The target is the molybdopterin synthase sulfur carrier subunit from the Bacteroidota/Chlorobiota group.

Target sequence: MGGSGGPLKIRVRLFASARELAGFETRELELPADGTLEDVWRQLESVNPAFERWKESTRFAVNQEYVRGGLRLRDGDEVAVLPPVSGG

Starting antibody Fv, with heavy (HC) and light (LC) chains each numbered sequentially: VH: QVQLVQSGAEVKKPGSSVKVSCKASGYTFSFYPISWVRQAPGQGLEWMGRIVPSIDVTNYAQKFQGRVTITADKSTSTAYMELSSLRSEDTAVYYCARGGNTPGSVHALDYWGQGTTVTVSS VL: QSVLTQPPSASGTPGQRVTISCSGSSSNIGNYGVNWYQQLPGTAPKLLIYDNNKRPRGVPDRFSGSKSGTSASLAISGLQSEDEADYYCAAGDNREAPIVFGGGIKLTVL

Predicted complex (target, then binder):
């Protein structure tokens, strides 16, 4: 039986309009041990419903490398949230 | 089985504060937002605020800004709502309710506590 | 007054189809999913519909939701006496709050 650790603790860094919508630049985020970028996005939607409109156009970087939403995260990862640059 | 169990009814005097607890079980507490919703006698539902425990972010309805404080204790899976400077019009049933965690559901309140009646009278 | 408008009451007879409306604007229903809640007398609200037209487990398929533009509807087919309750629409609003409720509508089953 593999030990399921406690939840992952990752650092979320928000850029541009994402920072404005959320009201912060950086925060620690707790995820399930098997957490993915989809889980990060779900938590941001809980912070501000406006995030729902940006899902398809927002990009992510994990530890400074662009990634896709299915990537499993590891404890201590830094996730950058990079919304589209256009306002509207 | 998801459950939200709230603390018992309270009778308060004007000018005091009340703190209502909401103990969650049957799911991983920190991964779901918790909202507080009140309902005065014979009136509709009124959203007061929300905490997202996974990232420790709170939002308050403008009407309650400055009087309400919502917190969460992840170690006990318990959310709290404290309302200060109570007035008679704060007499209501106060509910905690969980938001969802799947596409389209995060602002839908899928499980509700049983409600806590707060009566403010002199 | 809520930014989501519902008529104060509606009625129907058993077996009938009843439609309950909710009107909003581009700041809410126009851009965010609509949720519906049922509140039986003396009980906590219960989620009936989320994201416009999706049903949680355990909600009968005679409850259905729809949205057109800035308006939403909850339809109840095969009306039953236990459907007598208050019904609330809700949505996010980009100016008011992450969750705003309509004023509620009392459905009477005659």
């Amino acid at each position: 039986m593999g030990g399921s650790g406690g939840p992952l603790k990752i650092r979320v860094r928000l850029f541009a309009s994402a920072r404005e919508l959320a009201g912060f630049e950086t925060r620690e985020l707790e995820l399930p041990a098997d957490g993915t970028l989809e889980d990060v996005w779900r938590q941001l939607e809980s912070v501000n419903p406006a995030f729902e409109r940006w899902k398809e156009s927002t990009r992510f970087a994990v530890n400074q490398e662009y990634v896709r939403g299915g990537l499993r995260l590891r404890d201590g990862d830094e996730v950058a949230v990079l919304p589209p640059v256009s306002g509207g | 089985q998801v459950q939200l169990v709230q603390s018992g009814a309270e009778v308060k005097k004007p000018g005091s504060s009340v703190k209502v607890s909401c103990k969650a079980s049957g799911y991983t507490f920190s991964f779901y937002p918790i909202s507080w919703v009140r309902q005065a006698p014979g009136q509709g539902l009124e959203w007061m605020g929300r905490i997202v425990p996974s990232i420790d972010v709170t939002n308050y309805a403008q009407k309650f800004q400055g009087r309400v404080t919502i917190t969460a204790d992840k170690s006990t899976s318990t959310a709290y709502m404290e309302l200060s400077s109570l007035r008679s019009e704060d007499t209501a049933v106060y509910y905690c309710a969980r938001g969802g965690n799947t596409p389209g559901s995060v602002h839908a309140l899928d499980y509700w506590g049983q409600g806590t009646t707060v009566t403010v009278s002199s | 007054q809520s930014v989501l408008t519902q008529p104060p009451s509606a009625s129907g007879t058993p077996g009938q189809r009843v439609t309950i409306s909710c009107s909003g604007s581009s700041s809410n229903i126009g851009n965010y999913g609509v949720n519906w809640y049922q509140q039986l007398p003396g009980t906590a609200p219960k989620l009936l519909i989320y994201d416009n037209n999706k049903r949680p487990r355990g909600v009968p398929d005679r409850f259905s939701g729809s949205k057109s533009g800035t308006s939403a509807s909850l339809a109840i087919s095969g009306l039953q006496s236990e459907d007598e309750a208050d019904y609330y629409c809700a949505a996010g609003d980009n100016r008011e709050a992450p969750i705003v409720f309509g004023g509620g509508i009392k459905l009477t089953v005659l």

Every structure and outcome described here reflects a computational prediction of the interface rather than a laboratory measurement.

The first candidate carries HC Pro103→Ser in CDR-H3, where the proline rests against target Arg42. Scoring this edit suggests essentially unchanged binding, and the starting design remains the running best. Serine only grazes Arg42, while HC Val52 and HC Ser54 lose their packing against target Val47 and Gln43, respectively. The proline's contact appears to contribute little.

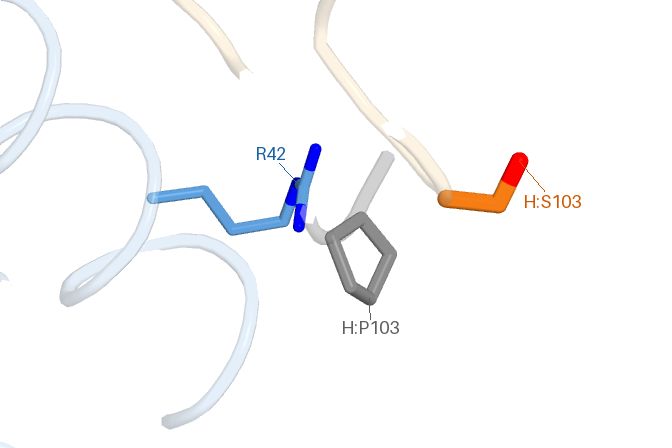
HC Pro103→Ser beside target Arg42, with the old binder laid onto the new pose, the old side chain in gray, the new in orange and the target in blue. Throughout, dashed lines are the polar contacts of just the one model drawn; some don't hold up in repeat predictions, and the text doesn't count them.

LC Tyr32→Arg replaces a CDR-L1 ring that lies against target Pro49. This variant's engagement with the target is predicted to fade, so tyrosine stays. Arginine still meets Pro49, and HC Asn101 gains a hydrogen bond to target Gln43, but HC Pro33 leaves target Ser46. A flexible, charged chain is probably a poorer partner for proline than a flat aromatic face.

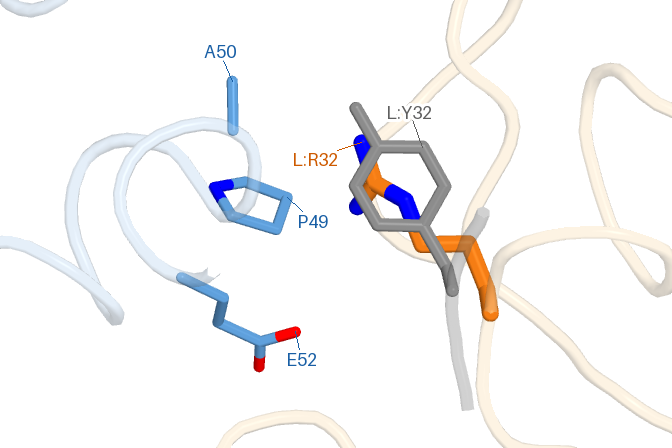
LC Tyr32→Arg with target Pro49, Ala50 and Glu52.

HC Thr102→Val exchanges a hydroxyl for a methyl group at a CDR-H3 position that only brushes target Arg42. The prediction flags it as probably indistinguishable from the running best, and it is not retained. Valine is equally peripheral, and the backbone hydrogen bond from HC Phe31 to target Gln43 disappears. The threonine hydroxyl seems dispensable.

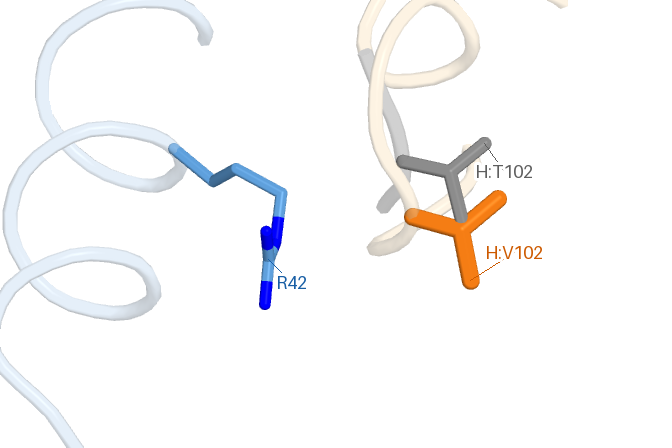
HC Thr102→Val near target Arg42.

HC Pro103→Asn puts a polar amide in place of the ring that contacts target Arg42. Scoring suggests about the same binding, leaving the running best in place. Asparagine makes no persistent contact with the target, which strengthens the inference that packing from this position is optional.

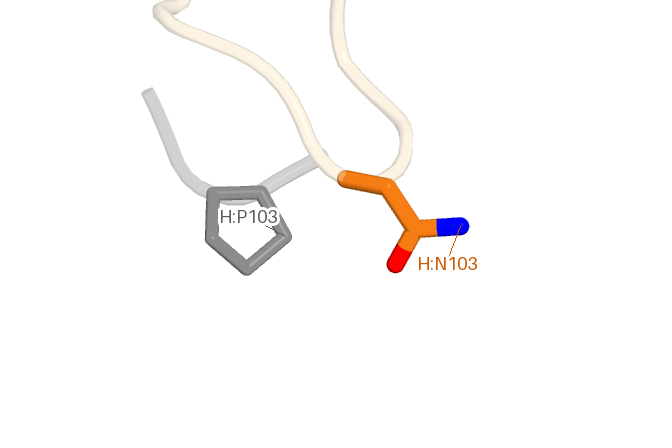
HC Pro103→Asn, with the old binder laid onto the new pose and no target residue close enough to draw.

In CDR-L3, LC Asn94→Asp introduces a negative charge where asparagine has no stable target contact. The variant's modelled engagement likely intensifies, and it becomes the running best. Aspartate makes only marginal contact with target Arg53. Because the two side chains are almost identical in size, attraction to this arginine is a plausible explanation: opposite charges can interact without close packing.

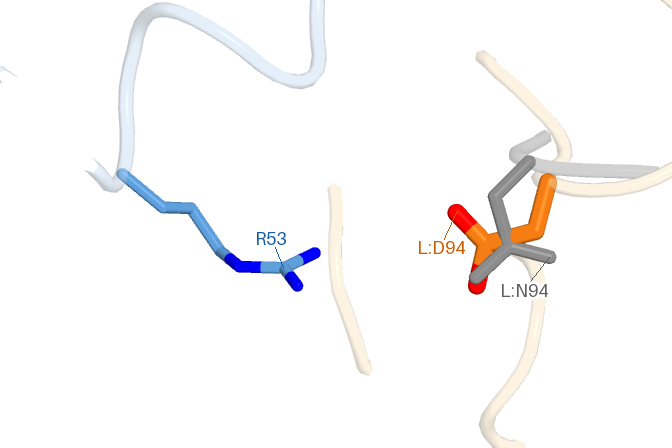
LC Asn94→Asp with target Arg53.

On this background, HC Pro103→Tyr replaces the proline lying against target Arg42 with a large aromatic residue. Scoring suggests poorer binding, and the edit is dropped. Tyrosine scarcely reaches Arg42; HC Arg50 gains packing against target Ser46, while HC Val52 loses target Val47. Since serine and asparagine are tolerated, the cost may come from accommodating bulk that earns no useful contact.

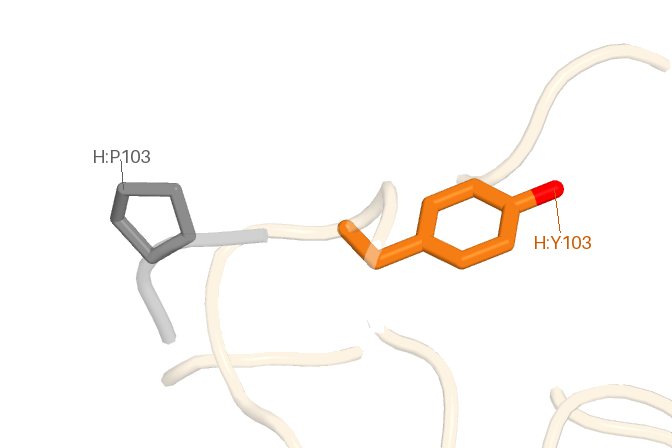
HC Pro103→Tyr, with the old binder laid onto the new pose and no target residue within drawing range.

LC Gly92→Ala adds a methyl group at a CDR-L3 position with no consistent target contact. The prediction flags this candidate as probably tighter than the running best, and the edit is carried forward alongside LC Asp94. Alanine settles against target Pro49, HC His107 gains a hydrogen bond to target Glu52, and HC Arg50 takes over from HC His107 in packing against target Ser46. The HC Phe31 backbone bond to target Gln43 and the HC Val52 contact with target Val47 are lost. The methyl plausibly fills a small gap beside the proline, and may also steady the loop.

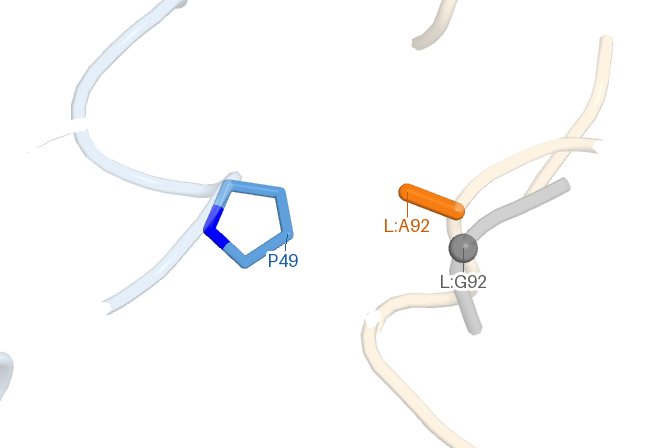
LC Gly92→Ala with target Pro49.

HC Thr102→Gly removes the side chain that skims target Arg42. This variant's engagement is expected to remain steady, and threonine is kept. Glycine stays at the fringe of Arg42, while HC Val106 loses its packing against target Ser46. Together with the valine result, this suggests that the side chain at HC position 102 matters little.

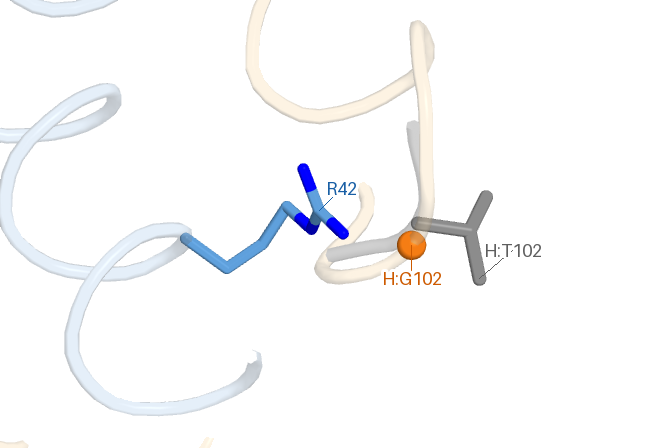
HC Thr102→Gly near target Arg42.

HC Ser54→Phe alters a CDR-H2 residue that forms a backbone-to-backbone hydrogen bond with target Glu30 and both packs against and hydrogen-bonds to target Gln43. Scoring suggests much poorer binding, and the edit is discarded. No reliable pose emerges, so the new contacts cannot be described. Serine's location between a target strand and helix suggests a space too narrow for a phenyl ring, which also lacks the hydrogen-bonding hydroxyl.

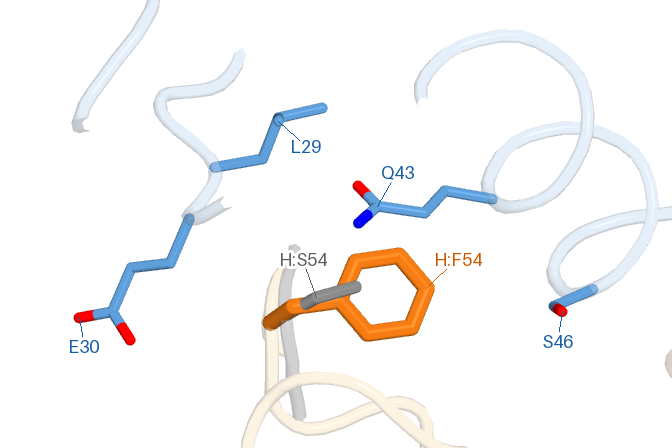
HC Ser54→Phe with target Leu29, Glu30, Gln43 and Ser46.

The neighbouring edit, HC Ile55→Tyr, changes a residue that nestles against target Phe24, Arg27 and Leu29 and hydrogen-bonds to Arg27 through its backbone. Predicted engagement fades sharply, and the running best stands. Tyrosine keeps those contacts, reaches target Val12, Gln43, Leu44 and Val47, and hydrogen-bonds to the backbone of target Val40. HC Val52 and HC Asn101 also gain contacts. However, target Glu30 loses both its backbone bond with HC Ser54 and its salt bridge with HC Lys74, and target Arg27 loses its bond to the HC Asp56 backbone. Accommodating the hydroxyl-tipped ring may shift the loop off the target strand, at a cost the added contacts do not repay.

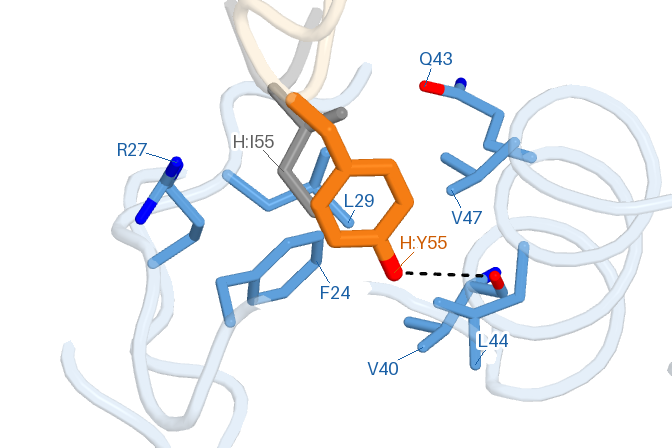
HC Ile55→Tyr among target Phe24, Arg27, Leu29, Val40, Gln43, Leu44 and Val47.

HC Ile55→Phe places a ring without the hydroxyl where isoleucine meets target Phe24, Arg27 and Leu29. It is flagged as probably indistinguishable from the running best in predicted binding, and is not adopted. Phenylalanine packs against the same residues as tyrosine, but the bonds to the target strand survive. Other contacts are exchanged, including loss of the HC His107 bond to target Glu52. The pocket apparently accepts a ring without rewarding it, which points to the hydroxyl as tyrosine's liability.

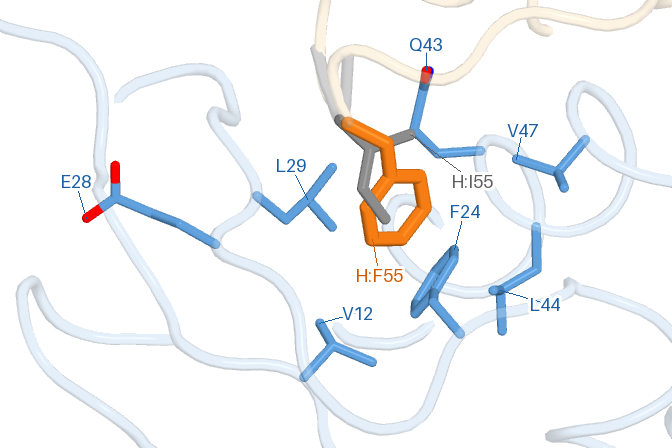
HC Ile55→Phe among target Val12, Phe24, Leu29, Gln43, Leu44 and Val47.

In CDR-H1, HC Phe31→Tyr adds a hydroxyl to a ring lying across target Glu30, Leu31 and Pro32. Scoring suggests unchanged binding, so phenylalanine remains. Tyrosine preserves the packing, hydrogen-bonds to the backbone of target Leu31 and bonds through its own backbone to target Gln43. Meanwhile, HC His107 loses its bond to target Glu52, and packing around target Ser46 is rearranged. These gains and losses may cancel.

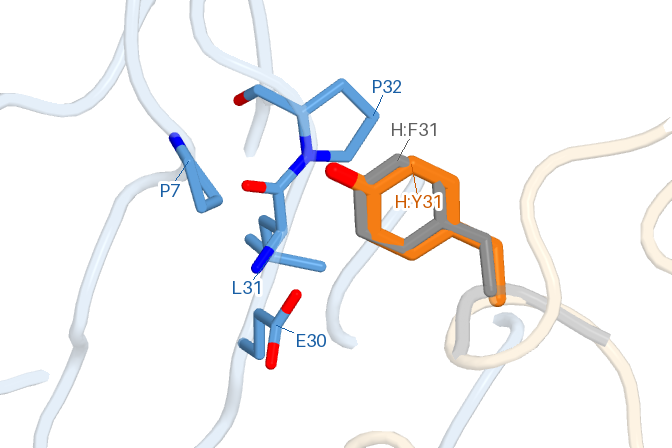
HC Phe31→Tyr with target Pro7, Glu30, Leu31 and Pro32.

HC Ile55→Val shortens by one carbon the side chain that touches target Phe24, Arg27 and Leu29. The variant's computed engagement likely fades, and isoleucine is retained. Valine keeps the backbone bond to Arg27 but packs only against Leu29. The position seems to need a nonpolar side chain long enough to span the patch, as isoleucine and phenylalanine are.

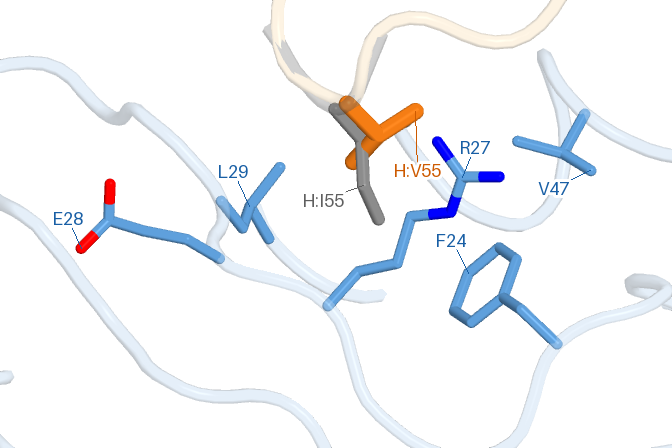
HC Ile55→Val with target Phe24, Arg27, Glu28, Leu29 and Val47.

HC Asp56→Asn neutralizes a CDR-H2 residue whose backbone hydrogen-bonds to target Arg27. The prediction flags it as probably on a par with the running best, which stays as it is. Asparagine makes the same bond, suggesting that the main chain matters more here than the negative charge.

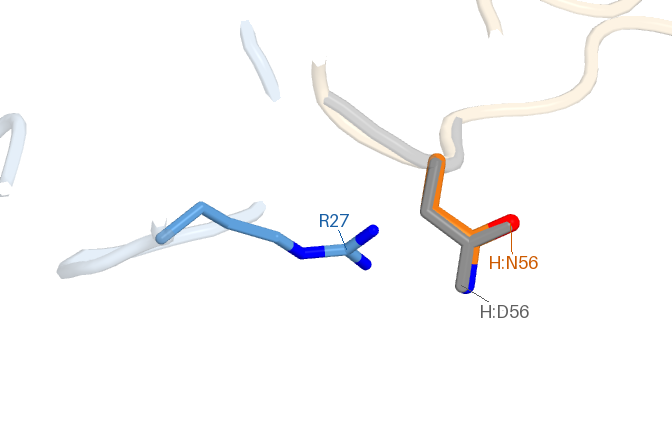
HC Asp56→Asn beside target Arg27.

HC Pro103→Phe substitutes a purely hydrophobic aromatic residue for the proline next to target Arg42. Scoring suggests poorer binding, and the edit is set aside. Phenylalanine finds no lasting target contact, and packing is lost between HC Pro33 and target Ser46 and between HC Ser54 and target Gln43. As with tyrosine, a bulky ring here may disturb how the binder sits on the helix.

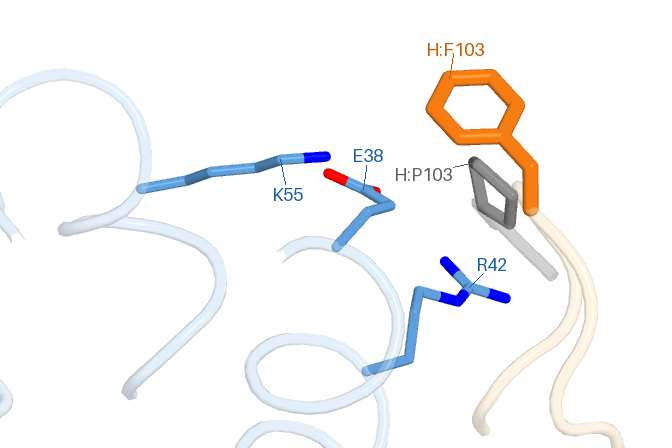
HC Pro103→Phe with target Glu38, Arg42 and Lys55.

HC Asp56→Pro changes the residue whose main chain bonds to target Arg27. Engagement is predicted to fade, so aspartate stays. Proline retains only a glancing contact with Arg27, and the adjacent HC Ile55 also loses its backbone bond to that arginine, amid shifts around target Glu30, Gln43 and Ser46. Since asparagine is tolerated, the likely cause is proline's restricted backbone geometry reshaping the loop.

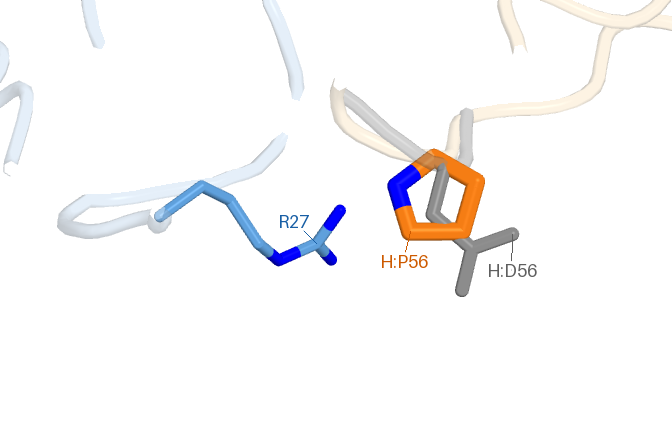
HC Asp56→Pro beside target Arg27.

LC Tyr32→Arg recurs, now alongside LC Ala92 and LC Asp94. In this setting, tyrosine lies against target Pro49 and Ala50 and hydrogen-bonds to the Ala50 backbone and to target Arg53. The prediction flags the candidate as probably looser than the running best, and it is not kept. Of these interactions, arginine preserves only the Pro49 packing, and it brings a positive charge close to Arg53. LC Asn31 loses its packing against that residue, although HC Val52 and HC Asn101 gain contacts. Repulsion plausibly adds to the loss of the ring, which is unfavourable in both backgrounds.

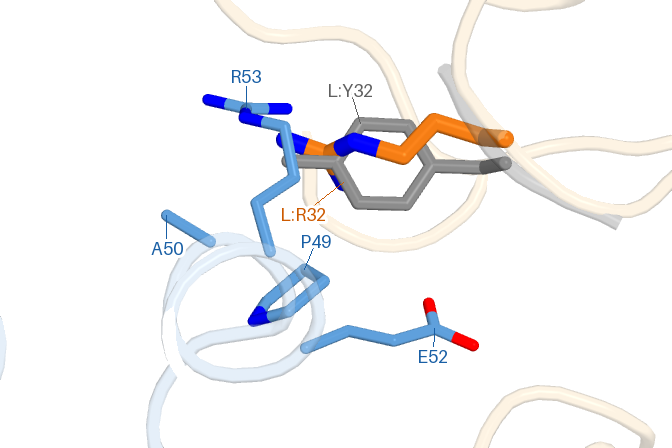
LC Tyr32→Arg with target Pro49, Ala50, Glu52 and Arg53.

LC Pro98→Gly removes a CDR-L3 ring that sits against target Pro49. The variant's modelled engagement likely intensifies, making it the running best. Glycine hardly contacts Pro49, but HC Phe31 recovers its backbone bond to target Gln43, HC Val52 returns to target Val47, and HC His107 trades its bond to target Glu52 for packing against target Ser46. The local contacts do not explain the gain; a smaller, more flexible residue may let the heavy chain settle more favourably.

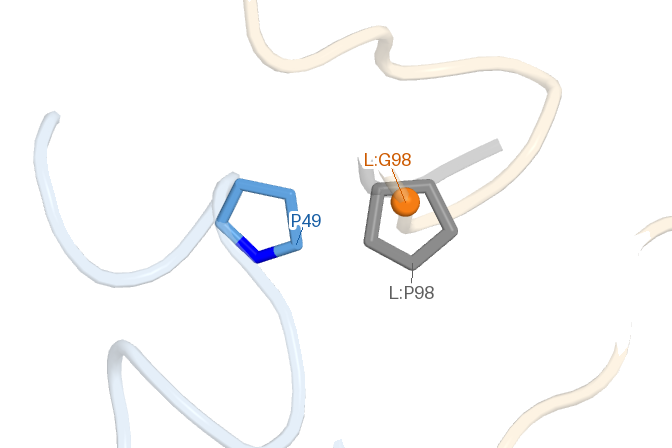
LC Pro98→Gly near target Pro49.

The best design overall combines LC Gly92→Ala, LC Asn94→Asp and LC Pro98→Gly with an unchanged heavy chain. It is predicted to bind far better than the starting design, and in its confidently modelled interface LC Asp94 forms a salt bridge with target Arg53.

Final sequence: VH: QVQLVQSGAEVKKPGSSVKVSCKASGYTFSFYPISWVRQAPGQGLEWMGRIVPSIDVTNYAQKFQGRVTITADKSTSTAYMELSSLRSEDTAVYYCARGGNTPGSVHALDYWGQGTTVTVSS VL: QSVLTQPPSASGTPGQRVTISCSGSSSNIGNYGVNWYQQLPGTAPKLLIYDNNKRPRGVPDRFSGSKSGTSASLAISGLQSEDEADYYCAAADDREAGIVFGGGIKLTVL

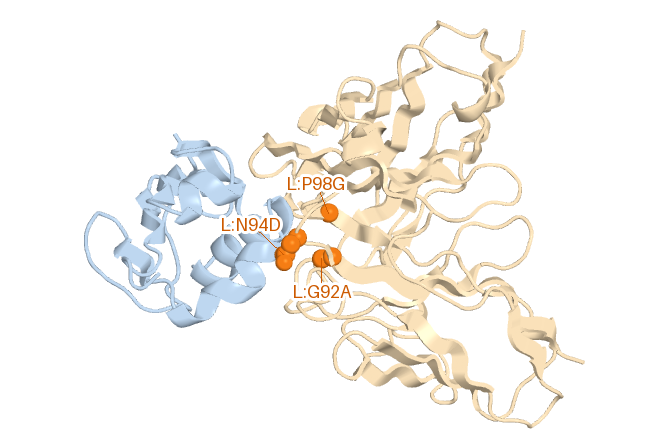
The whole final complex, with the target in pale blue, the binder in pale orange and the side chains that differ from the start as orange spheres.

Against this target, the predictions favor a heavy chain that preserves its hold on the strand running from target Arg27 to Glu30. Backbone hydrogen bonds from HC positions 54 to 56 provide that hold, joined by the bonds of HC Ser30 and framework HC Lys74 to target Glu30. The preferred side chains are a small, polar serine at HC 54 and a sufficiently long nonpolar residue, isoleucine or phenylalanine, at HC 55, while either phenylalanine or tyrosine serves at HC 31. HC Arg50, Val52, Val57, Val106 and His107 cover the adjoining helical surface, although no edit tests them directly.

On the light chain, the predictions favor complementing target Pro49 and Arg53 with tyrosine at LC 32, a small methyl side chain at LC 92, a negative charge at LC 94 and glycine at LC 98. They disfavor arginine at LC 32, phenylalanine at HC 54, tyrosine or the shorter valine at HC 55, proline at HC 56 and aromatic bulk at HC 103, whereas the smaller substitutions at HC 102 and 103 make little difference. Added contacts are not expected to help when they come at the expense of the backbone bonds to the target strand.